Client: The target is a phosphotransferase: MSVDVSVYAHAALSCYQAHYAQKAQLVQEIAGFYGHAVILTGAAGDVVIKFGWQPGRSAHEIAGLTRLQAHTKLAMPQVLLQQQIVVAGKALELLMLKRLPGIAPWDVAKPWRHPLQTAQQVVDVLLGWHAVTDPRGFELPDGRFATDFLTAFEAWTLPLHQYVQSEASPFTLPQKRAFALLWQERTRLLAPLAGMSSSLVHDDPHAGNFLFDAHSGELLAALDPCDVAFRHREQDIFHLADVAPELNLLETYLQHYAAPEGFAARRWFFSLWDDAKHSRNLAWYDEAWFNAKFANLVSADKCFAEFGGIIACSQGDDCA

The starting minibinder is: MNLSDPFNIPYMTLREAVEYLKMRIEDLEKAGDDERSRAEVRRAEKMLKRVKDFMRENNVKVD

Computed backbone of the complex, before any changes:
Amino acid sequence: MSVDVSVYAHAALSCYQAHYAQKAQLVQEIAGFYGHAVILTGAAGDVVIKFGWQPGRSAHEIAGLTRLQAHTKLAMPQVLLQQQIVVAGKALELLMLKRLPGIAPWDVAKPWRHPLQTAQQVVDVLLGWHAVTDPRGFELPDGRFATDFLTAFEAWTLPLHQYVQSEASPFTLPQKRAFALLWQERTRLLAPLAGMSSSLVHDDPHAGNFLFDAHSGELLAALDPCDVAFRHREQDIFHLADVAPELNLLETYLQHYAAPEGFAARRWFFSLWDDAKHSRNLAWYDEAWFNAKFANLVSADKCFAEFGGIIACSQGDDCA
Amino acid sequence: MNLSDPFNIPYMTLREAVEYLKMRIEDLEKAGDDERSRAEVRRAEKMLKRVKDFMRENNVKVD
Repeated sequence: MSVDVSVYAHAALSCYQAHYAQKAQLVQEIAGFYGHAVILTGAAGDVVIKFGWQPGRSAHEIAGLTRLQAHTKLAMPQVLLQQQIVVAGKALELLMLKRLPGIAPWDVAKPWRHPLQTAQQVVDVLLGWHAVTDPRGFELPDGRFATDFLTAFEAWTLPLHQYVQSEASPFTLPQKRAFALLWQERTRLLAPLAGMSSSLVHDDPHAGNFLFDAHSGELLAALDPCDVAFRHREQDIFHLADVAPELNLLETYLQHYAAPEGFAARRWFFSLWDDAKHSRNLAWYDEAWFNAKFANLVSADKCFAEFGGIIACSQGDDCA
Repeated sequence: MNLSDPFNIPYMTLREAVEYLKMRIEDLEKAGDDERSRAEVRRAEKMLKRVKDFMRENNVKVD
């Protein structure tokens, strides 16, 4: 009897057969918050077939792969097919990518064999992308540009501020007050960045979006560039501490980037707004998670000191 | 399964999120029985139901 597989695995196997005139075998399915991925192996080659939950994500990933690949020698997934498909009565976008070698950072044998070399490899890729700028400045949500970073930041972030303050959001009253102060202080926090050029950003460059050699830890590939845009490089680099903290990726990047005054606060400022984005998009919320990031912000910027006692008390769970 | 950074939503699979929330609820229930603790449990249970509903809506097996 066959192993029971999802409707997506069936659709992916059929897609492979239609494209290559060859059968494939299922390796793995990965159900994520933004889509479903199916990894297939076969004589015609190995692929990852992605089904996006939200319209437009495949187009954004194709554009992101194109934009980032132009500025790196690092392997990135090759797009083999893009199409619209119906799976179990639901219209979805299908994206077939050539499977790249390597494994996720949490699967690499620990300790890392060459942690300083691996960290520098990741940072070099990001420095290469961040050196690419656009003379029009910073991208806006509608695809136009603003020369002023604060204007672009506000265009992307005002809807998030409104979401957090709404009754529909899951945030506690102290958290809503903390986010309101964060919004109020945006001009002060971002002022040291004034006059800086835009950078081409990945927009999600945590270590989990890179592939590594299982034994050497060598960087092999970059993945999942779904929101590539000309933004500020500090909107990328706060992610560097999120996965594989033992590699010291953020510290390694900062050896090459003379961050303007206030970076210690801005990294949490950008991180908190990014989390608010995911909360809005996914209806996800973890009170302790946000409180931990606010505690880091309080430590970095005295303007937020009034929240230190309340936020610090709520950090007393076993996840710390 | 690597949950070394379980608070990073974009890095979890849907199954990992369900397992994280089940463990979180269990830990919160053991930590106390005051109104603050009960409120935290209710919020975590609501989130667990939301993730399971999202899985069902998208034809992902919940178990």

Consultant: All structures and binding effects here are computed predictions, not measurements.

Client: The first step is E40Q with R43Y, in the binder's second helix. E40 sits near the target's like-charged E287, while R43 forms a salt bridge with it. Is this binder predicted to hold on more firmly?

Consultant: No, less firmly, by prediction. No reliable pose emerges, but losing the salt bridge may outweigh relieving the repulsion.

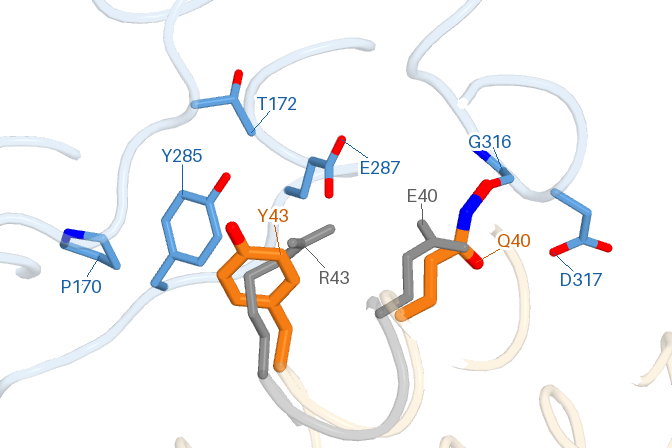
R43Y and E40Q near target Y285 and E287, with old side chains gray, new ones orange and target residues blue. Throughout, dashed lines are the polar contacts of just the one model drawn; the discussion ignores those that don't recur across predictions.

Client: Take the loop replacements Y11W and N59V. Y11 touches target H206 and V243 and hydrogen-bonds to D242; N59 touches target Y8. Is the pair favourable or unfavourable?

Consultant: Strongly unfavourable in the predictions, with no dependable pose. Tryptophan is bulkier and lacks tyrosine's hydroxyl, which could matter, though N59V may contribute.

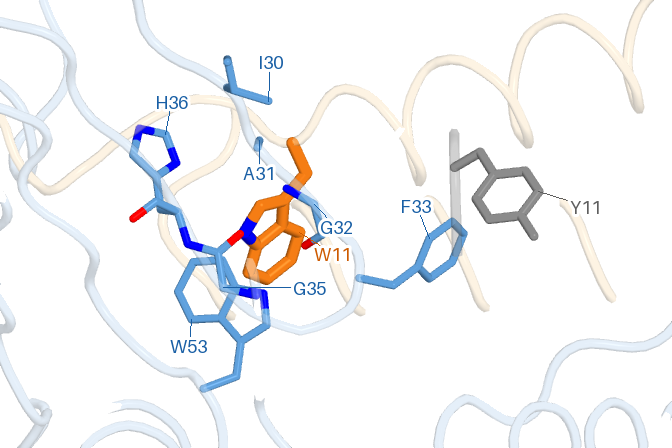
Y11W laid onto the parent's pose, near target A31, F33 and W53.

Client: Would one anticipate weaker predicted binding from Y20L with R43M? Y20, in the first helix, hydrogen-bonds to target D286, and R43 pairs with target E287.

Consultant: Yes, predicted binding is much weaker. The placement is uncertain, but neither nonpolar side chain can supply those bonds to the acids.

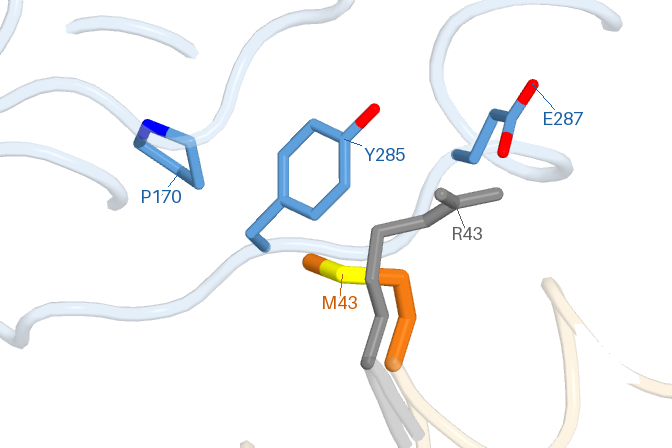
R43M near target P170, Y285 and E287.

Client: Briefly, what is the expected effect of F7Y with F54K? Loop residue F7 grazes target W289; F54, in the second helix, rests against target F33 and W53.

Consultant: They are expected to diminish binding greatly. No clear pose results; lysine's charge plausibly suits that aromatic patch poorly.

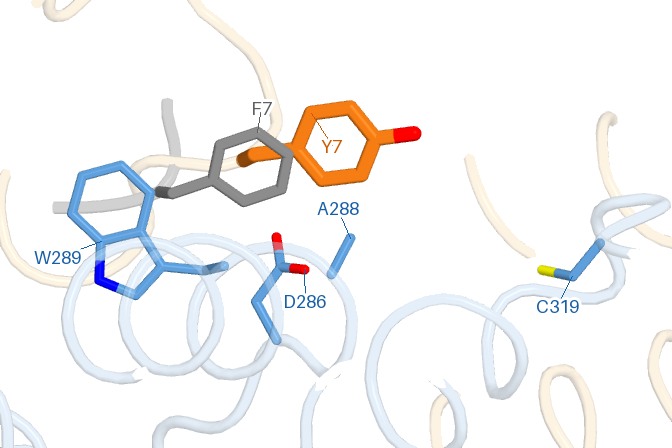
F7Y near target D286, A288 and W289.

Client: What's the likely effect of I9A with S37N? Loop residue I9 contacts target F33 and W284, while S37, in the second helix, has no steady partner.

Consultant: A predicted gain in binding, so this becomes the parent sequence. The binder shifts: A9 meets target H206, M47 gains target P170 and V51 gains target F33, while N59 loses its packing on target Y8. N37 still lacks a partner, so the smaller alanine may be what allows reseating, though neither replacement is isolated.

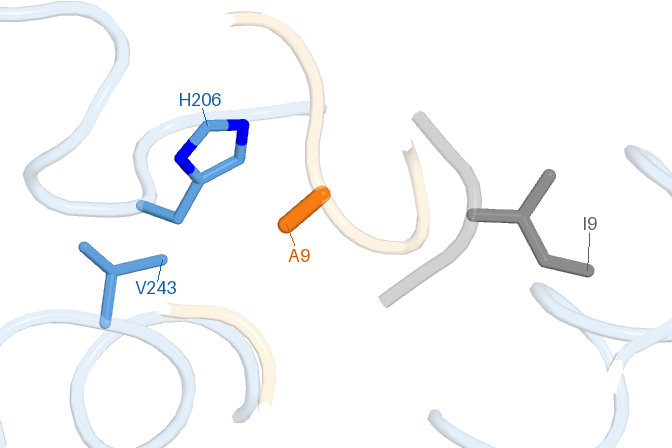
I9A near target H206 and V243, with the old binder laid onto the new pose.

Client: Would A9M with N58Y be expected to give a firmer hold? A9 touches target H206. N58, ending the second helix, touches target W53 and hydrogen-bonds to K90 and, through its backbone, Y8.

Consultant: No, a far looser one is predicted. Without a trustworthy pose, contacts cannot say which replacement is responsible.

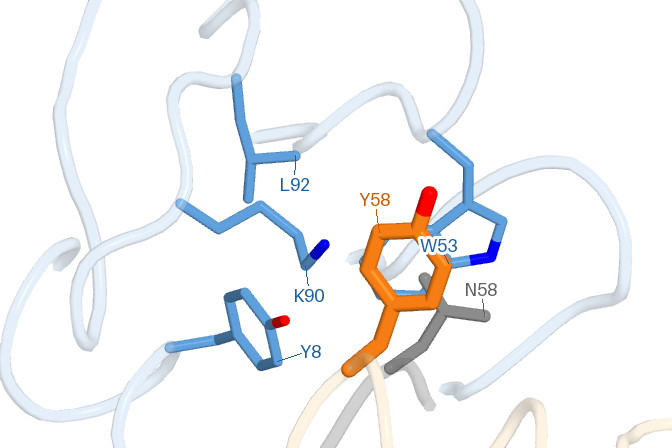
N58Y near target Y8, W53 and K90.

Client: Is A9M with P10L favourable or unfavourable? These loop positions currently touch target H206 and H278, respectively.

Consultant: Favourable, as modelled, and both enter the parent sequence. The pose shifts: M9 meets target F33, W284 and D286, and L10 meets target F33, H278 and W284. Binder F7 gains target W106, though binder M47, V51 and F54 lose some packing. The larger hydrophobic pair probably covers the aromatic patch better.

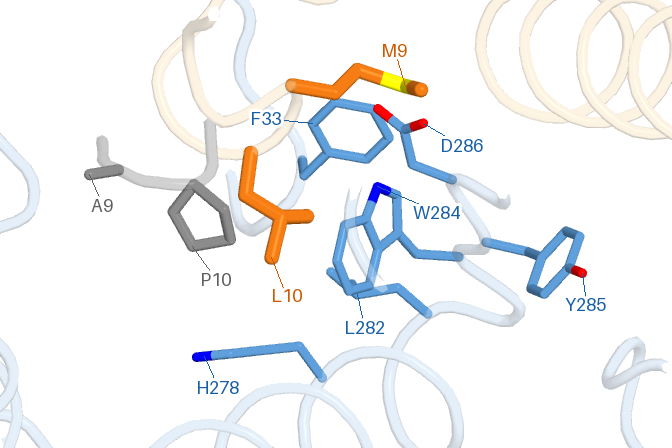
A9M and P10L near target F33, H278 and W284, with the old binder laid onto the new pose.

Client: Is T13S with N58Y expected to bind less well than the parent sequence? Loop residue T13 brushes target I30 and A31; N58 engages target Y8, W53 and K90.

Consultant: Yes, it is expected to bind far less well. Y58 trades the hydrogen bond to target K90 for one to W53's backbone and adds packing on K90 and L92. Binder F54 regains target F33, but Y20 and R43 lose packing on target D286 and T172, respectively. These mixed changes don't clearly explain the drop.

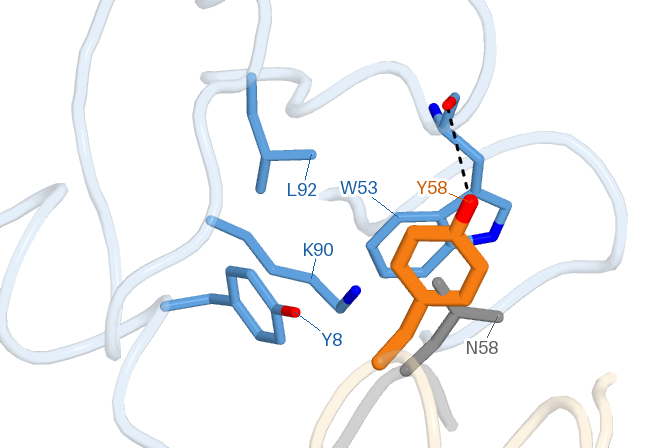
N58Y near target W53, K90 and L92.

Client: In short, what should I expect from L10V with V51M? L10 contacts target F33, H278 and W284; V51, in the second helix, contacts target F33.

Consultant: Binding is expected to diminish sharply. V10 exchanges target W284 for L282, while M51 stays on target F33. Valine may be too short, or methionine too bulky.

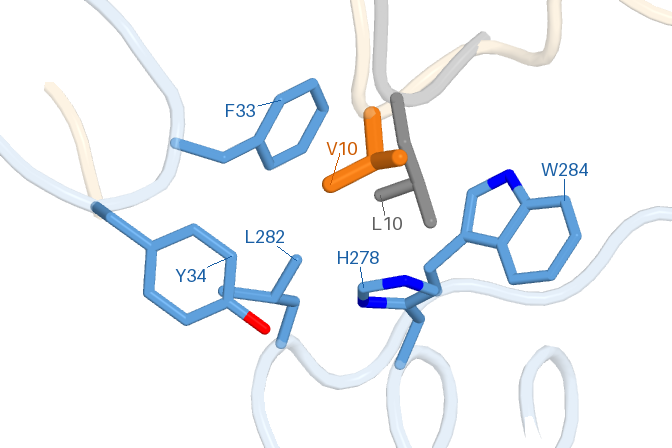
L10V near target F33, L282 and W284.

Client: What are Y20F and V51D likely to do? Y20 leans on and hydrogen-bonds to target D286, and V51 touches target F33.

Consultant: A large loss is predicted, with no settled pose. Removing the bonding hydroxyl and putting a charge against an aromatic ring could both hurt.

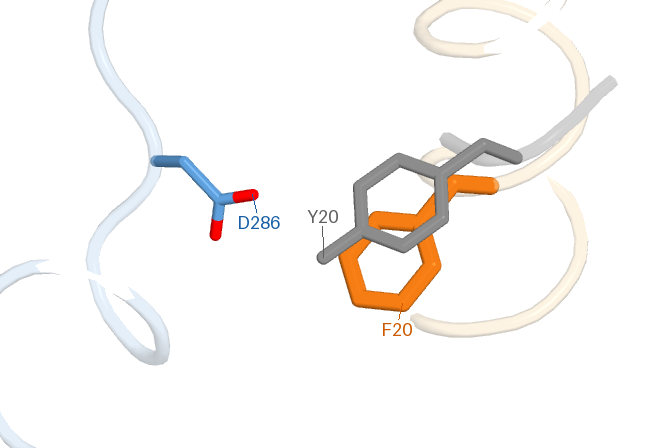
Y20F laid onto the parent's pose, near target D286.

Client: With E40S and V60I, is the binder predicted to hold more firmly? E40 lies against target E287; V60, in the tail loop, touches target A31 and W53.

Consultant: Yes, more firmly in the predictions, and both join the parent sequence. S40 hydrogen-bonds to target E287, and I60 keeps valine's partners. Turning repulsion into a hydrogen bond plausibly helps, though isoleucine may also fill its site better.

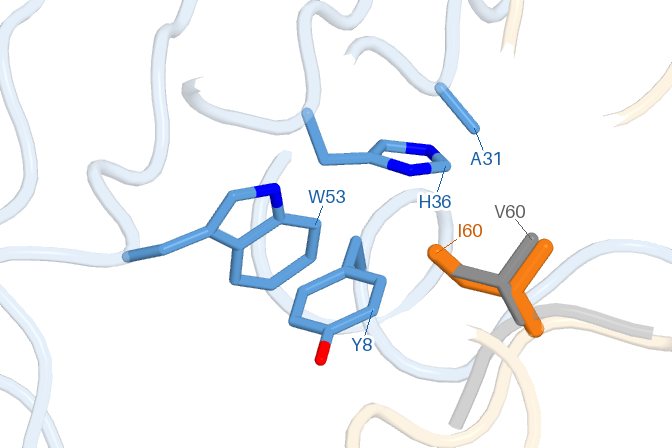
V60I near target A31, H36 and W53.

Client: On this parent sequence, is T13S with N58Y favourable or unfavourable? T13 still skims target I30 and A31, and N58 meets target Y8, W53 and K90.

Consultant: Neither; the prediction looks neutral, so the parent sequence stays. Y58 keeps the backbone bond to target Y8 and rests on W53 and K90, without the hydrogen bond to K90. S13 contacts as little as threonine. The pair's effect apparently depends on the surrounding sequence.

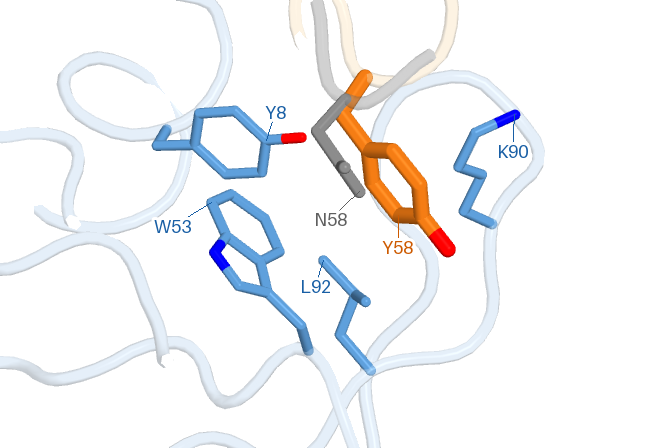
N58Y beside target Y8, W53 and K90.

Client: Would one anticipate a drop in predicted binding with L10Y and R24M? L10 sits against target F33, H278 and W284; R24, in the first helix, grazes target A288.

Consultant: Yes, a steep decline is predicted. Y10 reaches target L282 and hydrogen-bonds to S279's backbone but leaves F33, while M24 only brushes target D286. Binder M9 also leaves F33, and S40 loses its bond to target E287. Tyrosine's bulk may displace the loop.

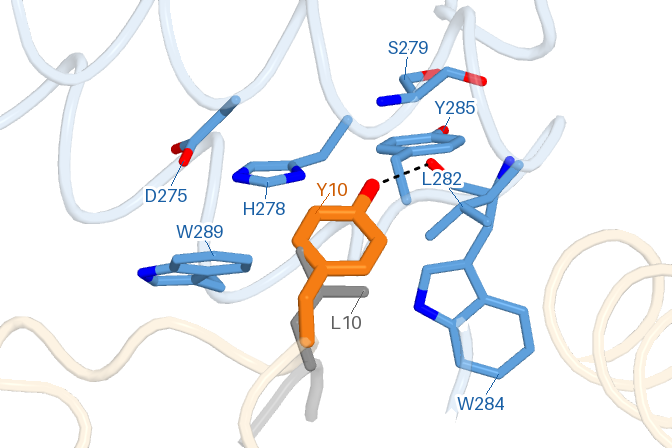
L10Y near target H278, S279, L282 and W284.

Client: For my report, what is the expected effect of N58Y with N59S? N58 contacts target Y8, W53 and K90; N59 scarcely reaches target V7, Y8 and A88.

Consultant: Essentially none is expected, and neither is kept. S59 remains peripheral. Y58 again rests on target K90 without hydrogen-bonding to it, while binder E57 gains a salt bridge to that lysine, perhaps compensating.

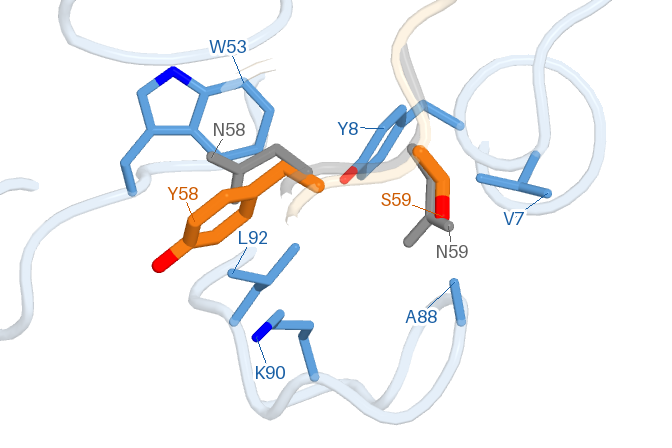
N58Y and N59S near target Y8, W53 and K90.

Client: What's the likely effect of S40E with F54P? S40 hydrogen-bonds to target E287, and F54 touches target W53.

Consultant: A large predicted loss, with no credible pose. Glutamate probably restores the repulsion, while proline removes an aromatic ring and may disrupt the helix.

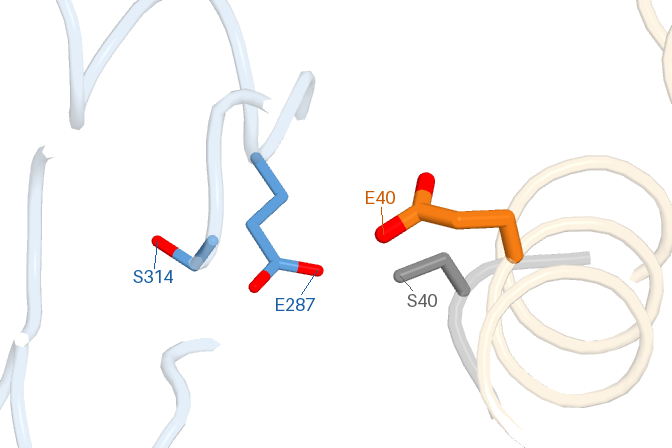
S40E near target E287 and S314.

Client: Would T13S with R36Q be expected to tighten the hold? T13 brushes target I30 and A31; R36, in the second helix, lies against target C313 and S314 and hydrogen-bonds to their backbone.

Consultant: No, the predicted hold is about as firm as before, so the parent sequence stands. S13 remains marginal and Q36 has no steady contact, suggesting the arginine's bonds contribute little.

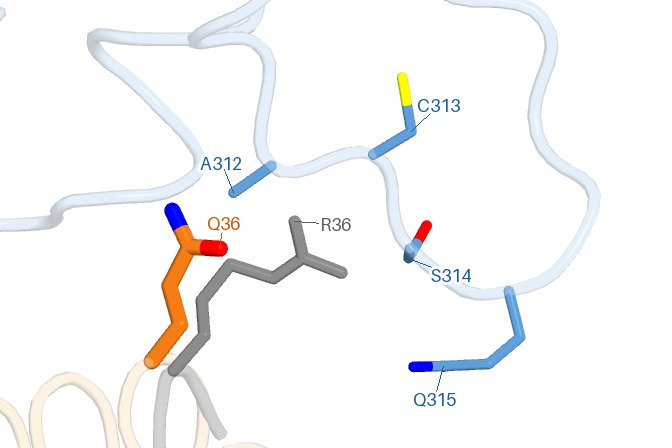
R36Q near target C313 and S314.

Client: Which design is best overall?

Consultant: The one carrying I9M, P10L, S37N, E40S and V60I, with a confidently modelled interface and far better predicted binding than the start: MNLSDPFNMLYMTLREAVEYLKMRIEDLEKAGDDERNRASVRRAEKMLKRVKDFMRENNIKVD

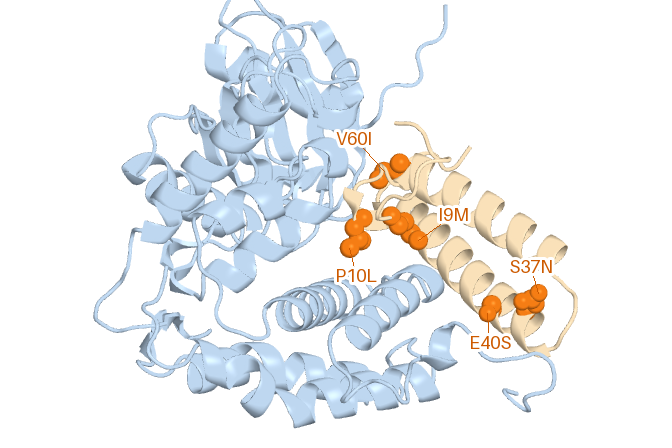
The final complex, with the target pale blue, the binder pale orange and side chains differing from the start as orange spheres.

Client: What does this target want from a binder?

Consultant: The predictions favour hydrophobic coverage of target F33, H278 and W284 by binder M9 and L10, supported by L14, M47 and V51, with F54 and I60 against target W53. The target's acids favour hydrogen-bond donors: binder Y11 for D242, Y20 for D286, and S40 and positively charged R43 for E287. Binder L14 and N58 add backbone bonds to target A31 and Y8, respectively.

Because replacements come in pairs, individual blame is tentative. Still, the predictions favour avoiding an acid at binder position 40, charges at 51 or 54, proline at 54, valine or tyrosine at 10, and loss of the polar groups at 11, 20 and 43. Tyrosine at 58 appears only in variants that are neutral at best.